# A minibinder against Oenococcus oeni ferredoxin–NADP reductase

The target was ferredoxin–NADP reductase from Oenococcus oeni, a flavoenzyme that transfers electrons between ferredoxin and NADP(H).

Target sequence: MDNEIFDIAIIGAGPAGLFAQFYAGLRELKTALIEATPRIGGQITALYPEKTILDVAGFLGISGRDLVNELKLQTDLVDSKTFLNSEVTNLKKIASHFEIEINHHASFLAKSVIIASGNGSFSPRKIDVPGSSEAEQSGMLTYLLPGLSEVADKDFAVVGGGNTAVDYAVELIDHDCHVSLIHRRDNFRAMESSVTKLKNSRRTNFLTPMKITGLSPKKEKLEIELQSVPDGAVKRVSVDRLIGGFGFTASSRTINQWEEFPEQFNQGFLTNEAQMTSIAGIFAIGDASIYPGKSDLIATAFGEAPTAINQAVNYFDPDRGGPQHSTSLNKKEVFKHDRIKSRYNS

The starting design was an 81-residue minibinder: SEKVTIRIEGDSPEALEKALYEILERALELGGEVYIEWDGNELTIEVEGLPKEALERIKELAEKIARETGVKVKIRIKEEK

This is the structural model for those sequences.
């Protein structure tokens, strides 16, 4: 039974939500960042982690993955809670607070809510073979790249023949992994430069034309049963992890069953200039919000996040005062953190 | 139920990406479920969970993109179990 009360609950851990979490920390607010998927980053990390983004101020081109990493470094500097694998299944007004229901059974209380979940959800297309459910439950079968800090020399298998699978394999090779690339055909339908890089790497083992017919998680390794497409011959390989690169399913079926469900226009929550929705105390930013003149850009969302945070404070604590001038933030406890000093001096 | 399968072929990753974003945005606005796969210079987009009229609008958008960007588009509307 958790009776913890947050100042702000932020729903969605894409770039907008991550920056809102950091800015709320600079305001010394108690926040919960709630993300339905196992990973932060939202649409960028789900679809295009390696795409260069040219229109984020302060960066002369930055990949989606690197942008999310920079935002994570910011959020690590502040005292906040992040709840992954946590779908908001209901939002209910209780007296002066909101009750946020997670996964149909857990809940939190917050004084205000910021919706930053965008206008869709993304889930990978999954392998359906004997043993695939067990392999996924063990963590040996995934559909997104793992954290890459300690993966060197591990054996990965990646299955698929398009850009998703090839991009995963290239990223793993770039982090000194060994990769068995599994596909039903000998040729890959991906960027030529990426395929050439894999063909020239001693770390790549092509298992083509082959299909996966079964998975068996063992204590330390995942056993993959393969079948040669031309002749049906069976082969077994053992790897540390298997990553499915078959693409994604995107759905607009957001949860419209919340008891406090703000008014929408064109699948976005209609907001005023304060980023407040039709429900007092509930705000929306990023692709979750819509208003006249809105541009659906990361840069726009980064401006919306401080506005929403400061207006949420005005909503639940109007005597607190306005935001601090940016130059006065250098004296905050969070600025004295060793990671900021180390980054500046490296 | 019915679904539309759109296969988009082109030599420009930028053109394929633009096509992806435009079709995805429209399909989600209409309330559809979207499957996406890149296979080399081919982009496969399957949209379902929409009435036939909305699927025809998605088809028309894909054809417009083909005219504007020069990508090749093959489109099928299929009934699924």
């Amino acid at each position: 039974m958790d009776n913890e009360i947050f100042d702000i609950a932020i729903i969605g851990a894409g770039p907008a939500g991550l920056f809102a979490q950091f800015y709320a920390g600079l305001r010394e607010l108690k926040t919960a960042l709630i993300e339905a998927t196992p990973r932060i980053g939202g649409q960028i990390t789900a679809l295009y982690p390696e795409k260069t983004i040219l229109d984020v101020a302060g960066f002369l081109g930055i990949s989606g993955r690197d942008l999310v990493n920079e935002l994570k470094l910011q959020t690590d500097l502040v005292d906040s809670k992040t709840f992954l694998n946590s779908e908001v299944t209901n939002l209910k007004k209780i007296a002066s607070h909101f009750e946020i229901e997670i996964n149909h059974h857990a809940s939190f209380l917050a004084k205000s809510v910021i919706i930053a979940s965008g206008n869709g959800s993304f889930s990978p297309r999954k392998i359906d073979v004997p043993g695939s459910s067990e392999a996924e439950q063990s963590g040996m079968l995934t559909y997104l790249l793992p954290g890459l800090s300690e993966v060197a020399d591990k054996d990965f298998a990646v299955v698929g023949g398009g850009n998703t699978a090839v991009d995963y394999a290239v990223e793993l090779i770039d982090h000194d992994c060994h990769v068995s690339l599994i596909h039903r055909r000998d040729n890959f339908r991906a960027m030529e430069s990426s395929v050439t890089k894999l063909k020239n790497s001693r770390r790549t083992n092509f298992l083509t034309p082959m299909k996966i017919t079964g998975l068996s998680p063992k204590k330390e390794k995942l056993e993959i049963e393969l079948q040669s497409v031309p002749d049906g011959a069976v082969k077994r390989v053992s790897v540390d992890r298997l990553i499915g690169g078959f693409g994604f399913t995107a759905s607009s079926r957001t949860i419209n069953q919340w008891e406090e469900f703000p008014e929408q226009f064109n699948q976005g929550f209609l907001t005023n200039e304060a980023q407040m929705t039709s429900i007092a105390g509930i705000f929306a930013i990023g692709d979750a919000s819509i208003y006249p003149g809105k541009s659906d850009l990361i840069a726009t969302a980064f401006g919306e996040a401080p506005t929403a945070i400061n207006q949420a404070v005005n909503y639940f604590d109007p005597d607190r005062g306005g935001p601090q001038h940016s130059t006065s933030l250098n004296k905050k406890e969070v600025f004295k953190h060793d990671r900021i000093k180390s980054r500046y001096n490296s | 139920s019915e679904k539309v399968t759109i296969r988009i072929e082109g030599d420009s990753p930028e053109a394929l990406e633009k096509a992806l974003y435009e079709i995805l945005e429209r399909a989600l606005e209409l309330g559809g479920e979207v499957y996406i796969e890149w296979d080399g210079n081919e982009l496969t987009i399957e949209v379902e969970g929409l009435p036939k009229e909305a699927l025809e609008r998605i088809k028309e958008l894909a054809e417009k993109i083909a005219r504007e960007t020069g990508v090749k588009v093959k489109i099928r509307i299929k009934e699924e179990k």

The site on the target included strand residues F122 and F248 to S251, helical residues Q43, L47 and N163 to A165, and loop residues such as Y48, K51, R125, R189, F246, S252 and Q267. Nothing was measured experimentally: all structures and outcomes were computational predictions.

Each candidate carried one or more swaps and was compared with the template, the best design up to that point. Swaps were always in the binder, and target residues are identified as such.

## The binder's second strand and its neighbors

Candidate 1 combined W38Y and D39E in strand 2, and ranked as poorly as the start. It had a smaller aromatic ring beside a longer acid. Neither it nor the start could be placed reliably on the target, so there were no contacts to compare.

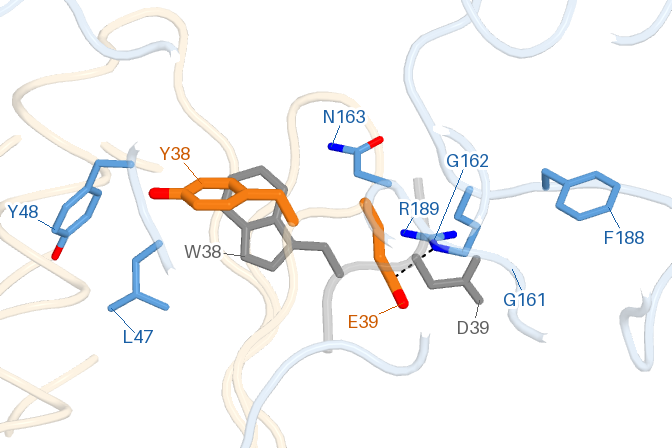
W38Y and D39E, with old side chains in gray, new ones in orange, and target residues including Y48, N163 and R189 in blue. In every panel, a dashed line is a polar contact in that particular model; only those that persist from model to model count as bonds in the text.

Candidate 2 paired D39E with T44E in strand 3, and ranked no better. The swaps added negative charge to the sheet, and the binder's position remained uncertain.

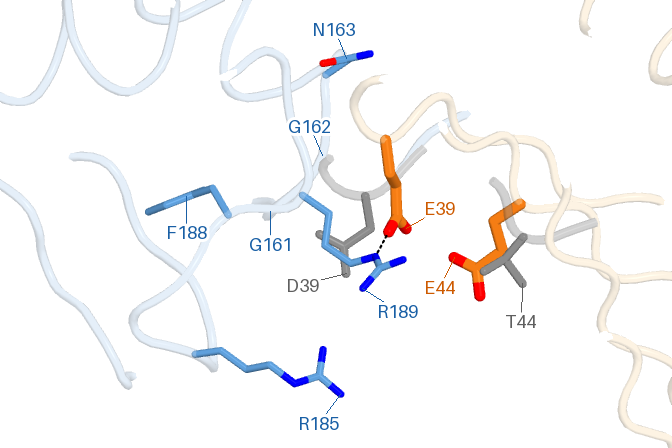
D39E and T44E with target N163, R185 and R189.

In candidate 3, Y21W in helix 1 accompanied D39E, and the ranking stayed equally poor. The larger ring brought no dependable binding geometry.

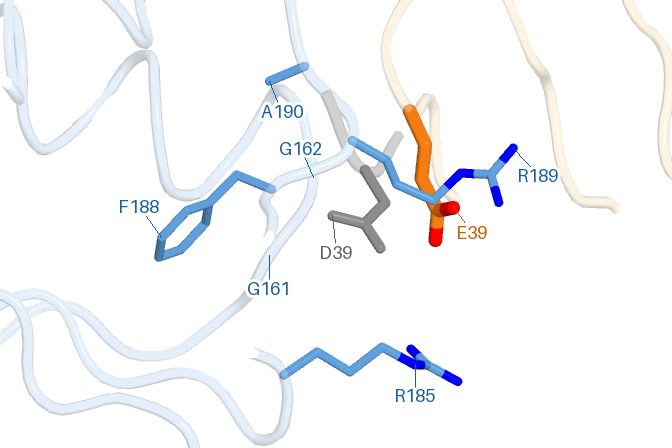
D39E with target R185, F188 and R189.

Candidate 4, with Y35F and D39E in strand 2, also ranked level with the start. Position 35 lost its hydroxyl, and the interface was still undefined.

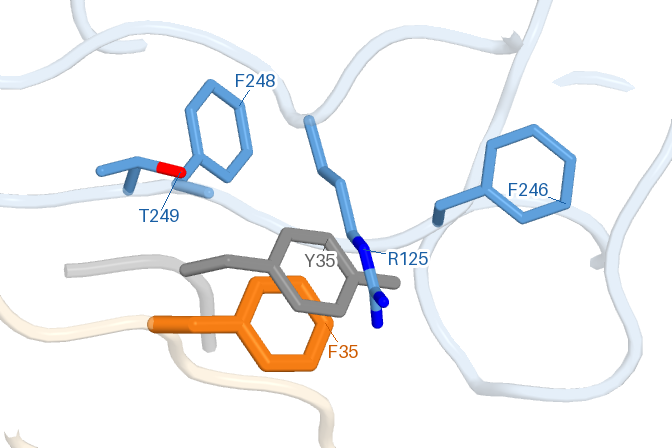
Y35F with target R125, F246 and F248.

Candidate 5 joined D39E to T44W and ranked just as poorly, although it became the template. A broad indole replaced a small polar side chain on strand 3 without settling the binder's placement, so both swaps went forward with no evident benefit.

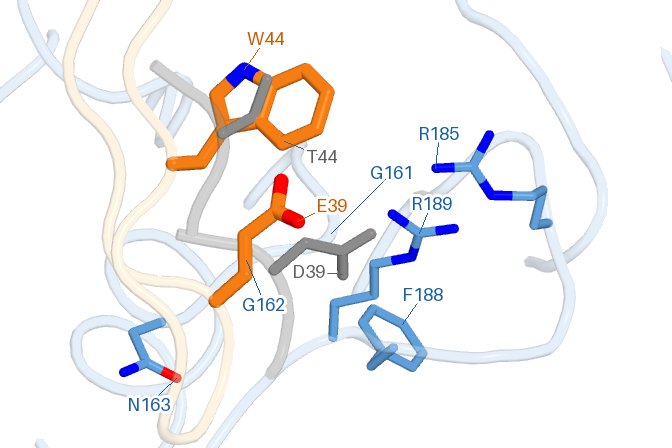
D39E and T44W with target N163, R185 and R189.

## The binder's helices and sheet

Candidate 6 introduced L24Y in helix 1 with the reversion W44T, and was no more favored than the template. Exchanging an aliphatic side chain for a phenol yielded no trustworthy contacts.

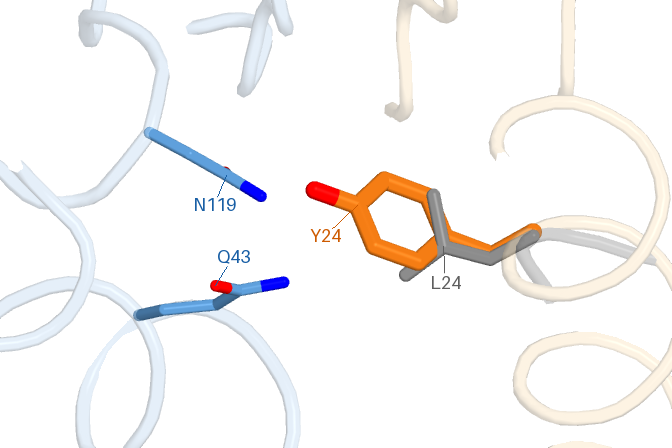
L24Y with target Q43 and N119, the old binder laid onto the new pose.

Candidate 7 tried E29Y in helix 1, again with W44T, and ranked equally poorly. With a ring in place of the acid, the binder still had no reliable position. The template kept W44.

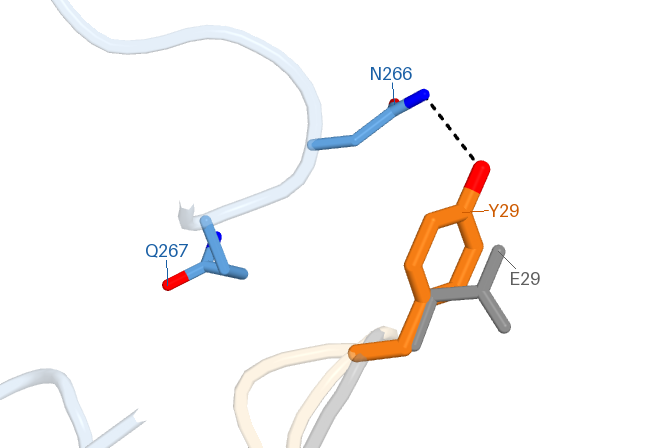
E29Y with target N266 and Q267, the old binder laid onto the new pose.

Candidate 8 carried I36F in strand 2 and T69L in helix 2, and ranked better. A defined complex emerged, in which F36 lay against target L47, F122 and F248, and its backbone hydrogen-bonded to that of target F248. The phenyl ring plausibly filled this hydrophobic patch better than isoleucine, helping the strands pair. L69 made no persistent target contact, which pointed to F36, although neither swap was tested alone. Both entered the template.

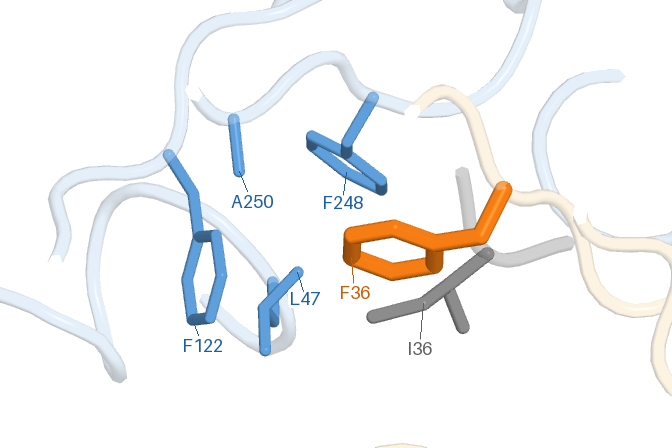
I36F with target L47, F122, F248 and A250.

Candidate 9 combined R7E in strand 1, G31Q in a loop and E42Y in strand 3, and was predicted to bind worse. In the template, R7 had sat near the like-charged target R189, E42 had grazed that same arginine, and G31 had made no regular contact. Reversing the charge at position 7 might have relieved repulsion, yet the binder could no longer be placed with confidence. Losing a flexible loop glycine was one possible cause, but the swaps could not be separated.

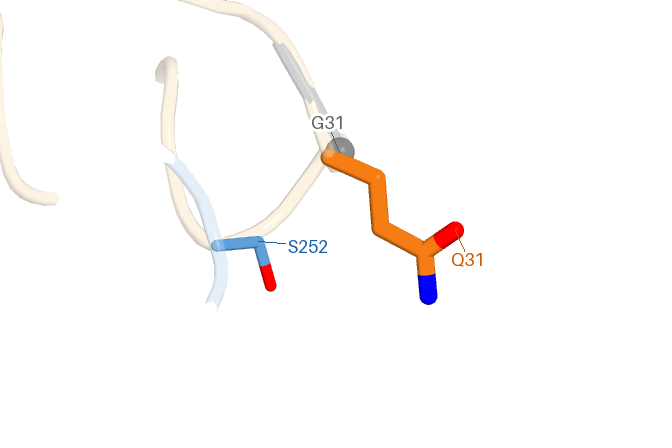
G31Q with target S252, the old binder laid onto the new pose.

Candidate 10 brought together E29Y, W38F and the reversion L69T, and was slightly favored by the calculation. E29 had lacked a steady partner, whereas Y29 rested against target Q267 and hydrogen-bonded to it through the binder's backbone. F38 preserved the tryptophan's packing and backbone hydrogen bond with target N163, and also reached target Y48. Binder E37 lost its contacts with target G162 and T164, perhaps limiting the gain. Position 69 still had no lasting contact, and the complex evidently did not require leucine there. All three swaps were carried forward.

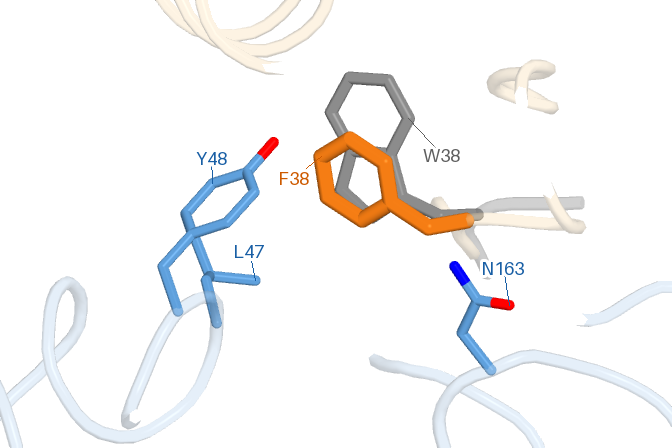
W38F with target L47, Y48 and N163.

## Helix 1 beside target L47 and Y48

Candidate 11, with Y21W and the loop swap V71I, ranked about the same as the template. Y21 had only brushed target L47 and Y48, while the larger W21 packed against target Q43, L47 and F122. Position 71 stayed out of the interface. Binder N41 gained contact with target M191, but binder G40 lost its backbone hydrogen bond with target R189. These changes may have cancelled, and neither swap was kept.

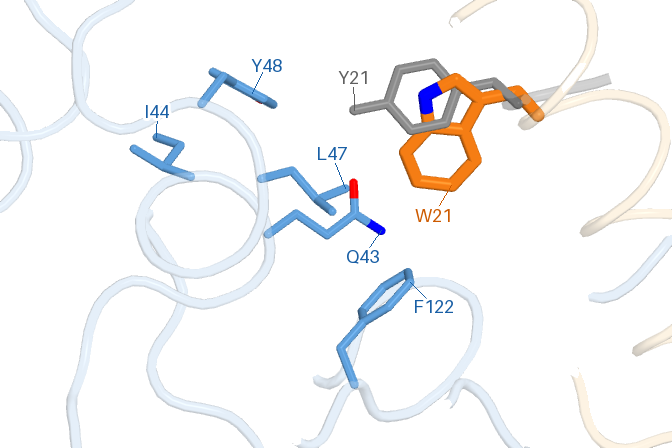
Y21W with target Q43, L47, Y48 and F122.

Candidate 12 paired Y21R with A54V in helix 2, and was disfavored. R21 formed a salt bridge with target D296, and binder P13 picked up target Y48 and K51. However, the backbone bond from G40 to target R189 disappeared, as did the salt bridge from binder E46 to target R125. The new ion pair may have drawn the binder away from its sheet contacts. Position 54 had no steady target contact, though an effect of valine on the helix could not be excluded.

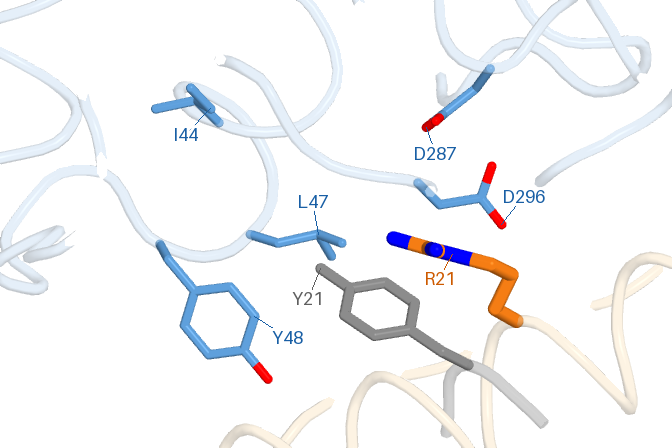
Y21R with target L47, Y48, D287 and D296.

## Around target R125 and S252

Candidate 13 contained only Y35Q and was predicted to bind slightly more tightly. The tyrosine had packed against target R125, F246 and G247, and hydrogen-bonded to the backbone of target F246. Glutamine engaged only target R125, through packing and a hydrogen bond. Nearby, binder E37 regained its hydrogen bond to target T164 and binder W44 settled against target R125, while E46 lost its salt bridge to that arginine. A flexible amide may have suited this polar edge by letting its neighbors adjust. Q35 joined the template.

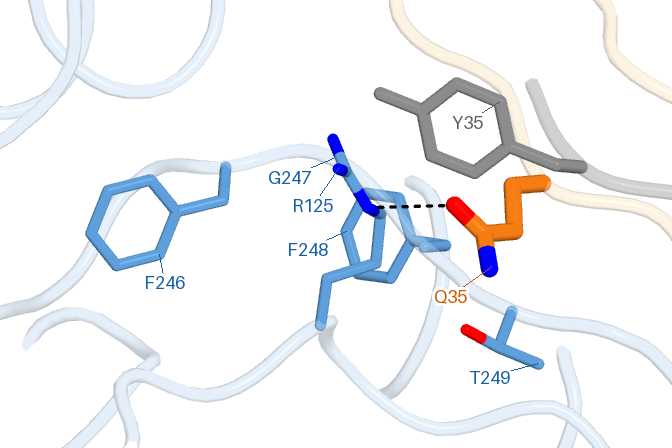
Y35Q with target R125, F246 and G247.

Candidate 14, K59A in helix 2, left the ranking essentially unchanged and was not retained. Neither residue contacted the target consistently. The salt bridge with target K51 passed from binder E17 to E14, and Y29 gained a hydrogen bond to target N266, while binder E25 and L28 lost contacts with target Q267 and S251, respectively. No direct contact explained these shifts.

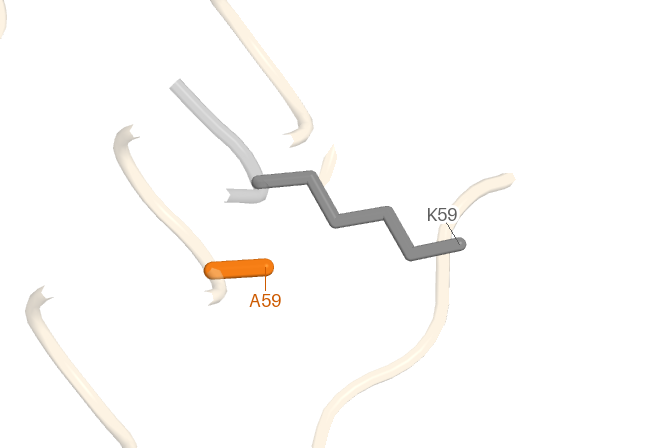
K59A, with no target residue close enough to be drawn.

Candidate 15 made the single swap L28N in helix 1, and was predicted to bind more weakly. Leucine had nestled among target N119, A250, S251 and S252. Asparagine hydrogen-bonded to target S252 and packed against it alone, and binder E25 and Y29 lost contacts with target Q267. New contacts from earlier in the helix to target Q43, Y48 and K51 did not compensate. Broad nonpolar packing at position 28 appeared to be worth more than added hydrogen bonds, which must compete with water.

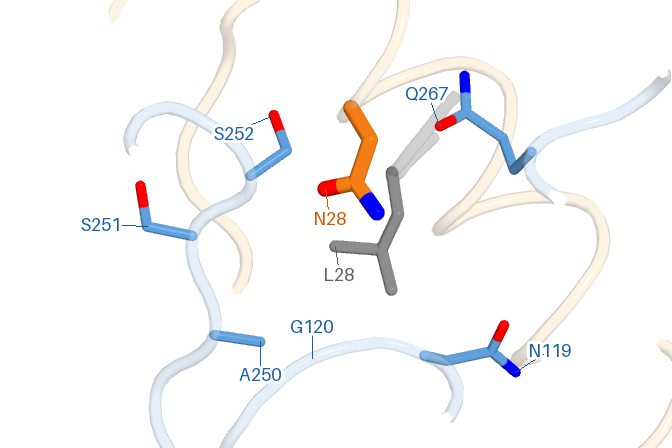
L28N with target N119, A250, S251 and S252.

Candidate 16 combined E14R and Y21W in helix 1 with the reversion Q35Y, and ranked about level with the template. Position 14 had no stable partner with either charge, and W21 exchanged the tyrosine's glancing contacts for packing against target F122. Y35 recovered target F246 and G247, the E46 salt bridge to target R125 returned, F38 met target Y48, and R7 no longer sat close to target R189. Against this, E25 and Y29 lost contacts with target Q267, possibly offsetting the gains. The template was unchanged.

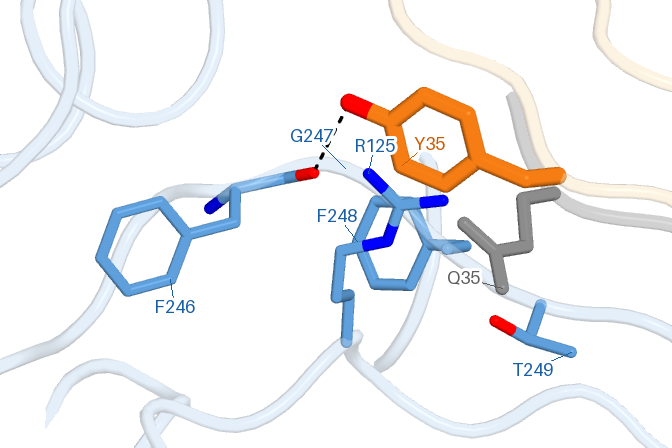
Q35Y with target R125, F246 and G247.

Candidate 17 placed E25M and L28V in helix 1, and ranked worse. M25 touched target I44 but lacked the backbone hydrogen bond that E25 had made to target Q267. The shorter V28 retained target N119 and A250 while losing S251 and S252. Binder E17 and K18 gained contacts around target L47 and Y48, but E17 lost its salt bridge to target K51, Y29 left target Q267, and F36 left target L47. This fitted a preference for leucine's reach at position 28, although M25 may have contributed.

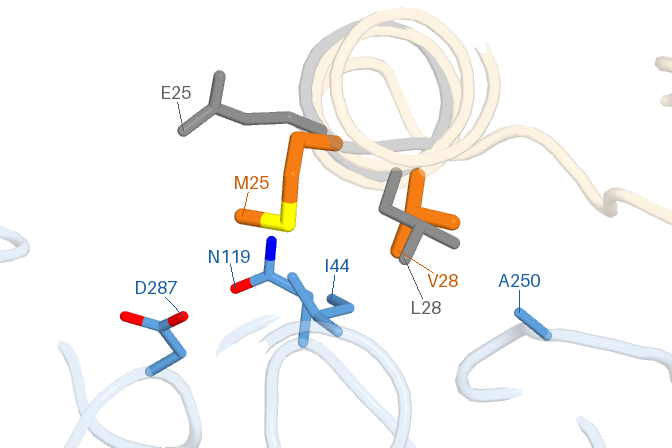
L28V and E25M with target I44, N119 and A250, the old binder laid onto the new pose.

## The interface as a whole

The best design was candidate 13: SEKVTIRIEGDSPEALEKALYEILERALYLGGEVQFEFEGNELWIEVEGLPKEALERIKELAEKIARETGVKVKIRIKEEK

It differed from the start by E29Y, Y35Q, I36F, W38F, D39E and T44W. It ranked far better than the start, although its predicted interface was still weak.

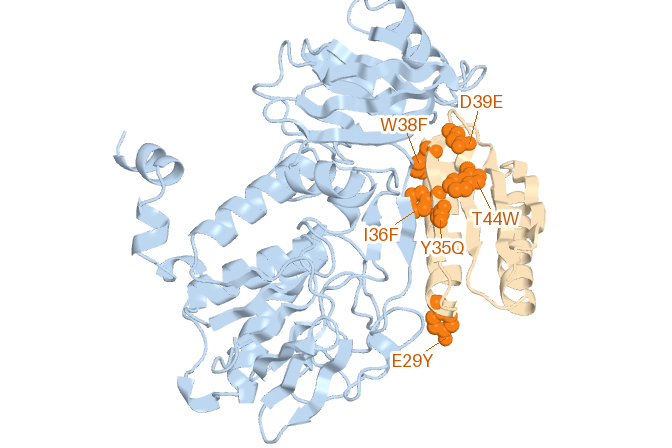
The final complex, with the target in pale blue, the binder in pale orange, and side chains that differ from the start as orange spheres.

The predictions favored an interface built along binder strand 2 and the following loop, with backbone hydrogen bonds from V34, F36, F38 and G40 to target A250, F248, N163 and R189, respectively. Phenylalanine at 36, against target L47 and F248, was the likeliest anchor. Around it, the favored design had glutamine at 35 and tryptophan at 44 against target R125, glutamate at 37 bonded to target T164, and an aromatic ring at 38. Among these, only the slight benefit of glutamine was isolated.

On helix 1, the predictions favored leucine at 28, accompanied by L24 against target F122, Y29 against target N266 and Q267, and an acid near target K51. They argued against asparagine at 28 and, less certainly because the swaps came in groups, against valine at 28 with methionine at 25, arginine at 21 with valine at 54, and the combination of R7E, G31Q and E42Y. Extra bulk at 21 brought no net predicted gain, and a new salt bridge or hydrogen bond was no assurance of a better rank when existing contacts were lost.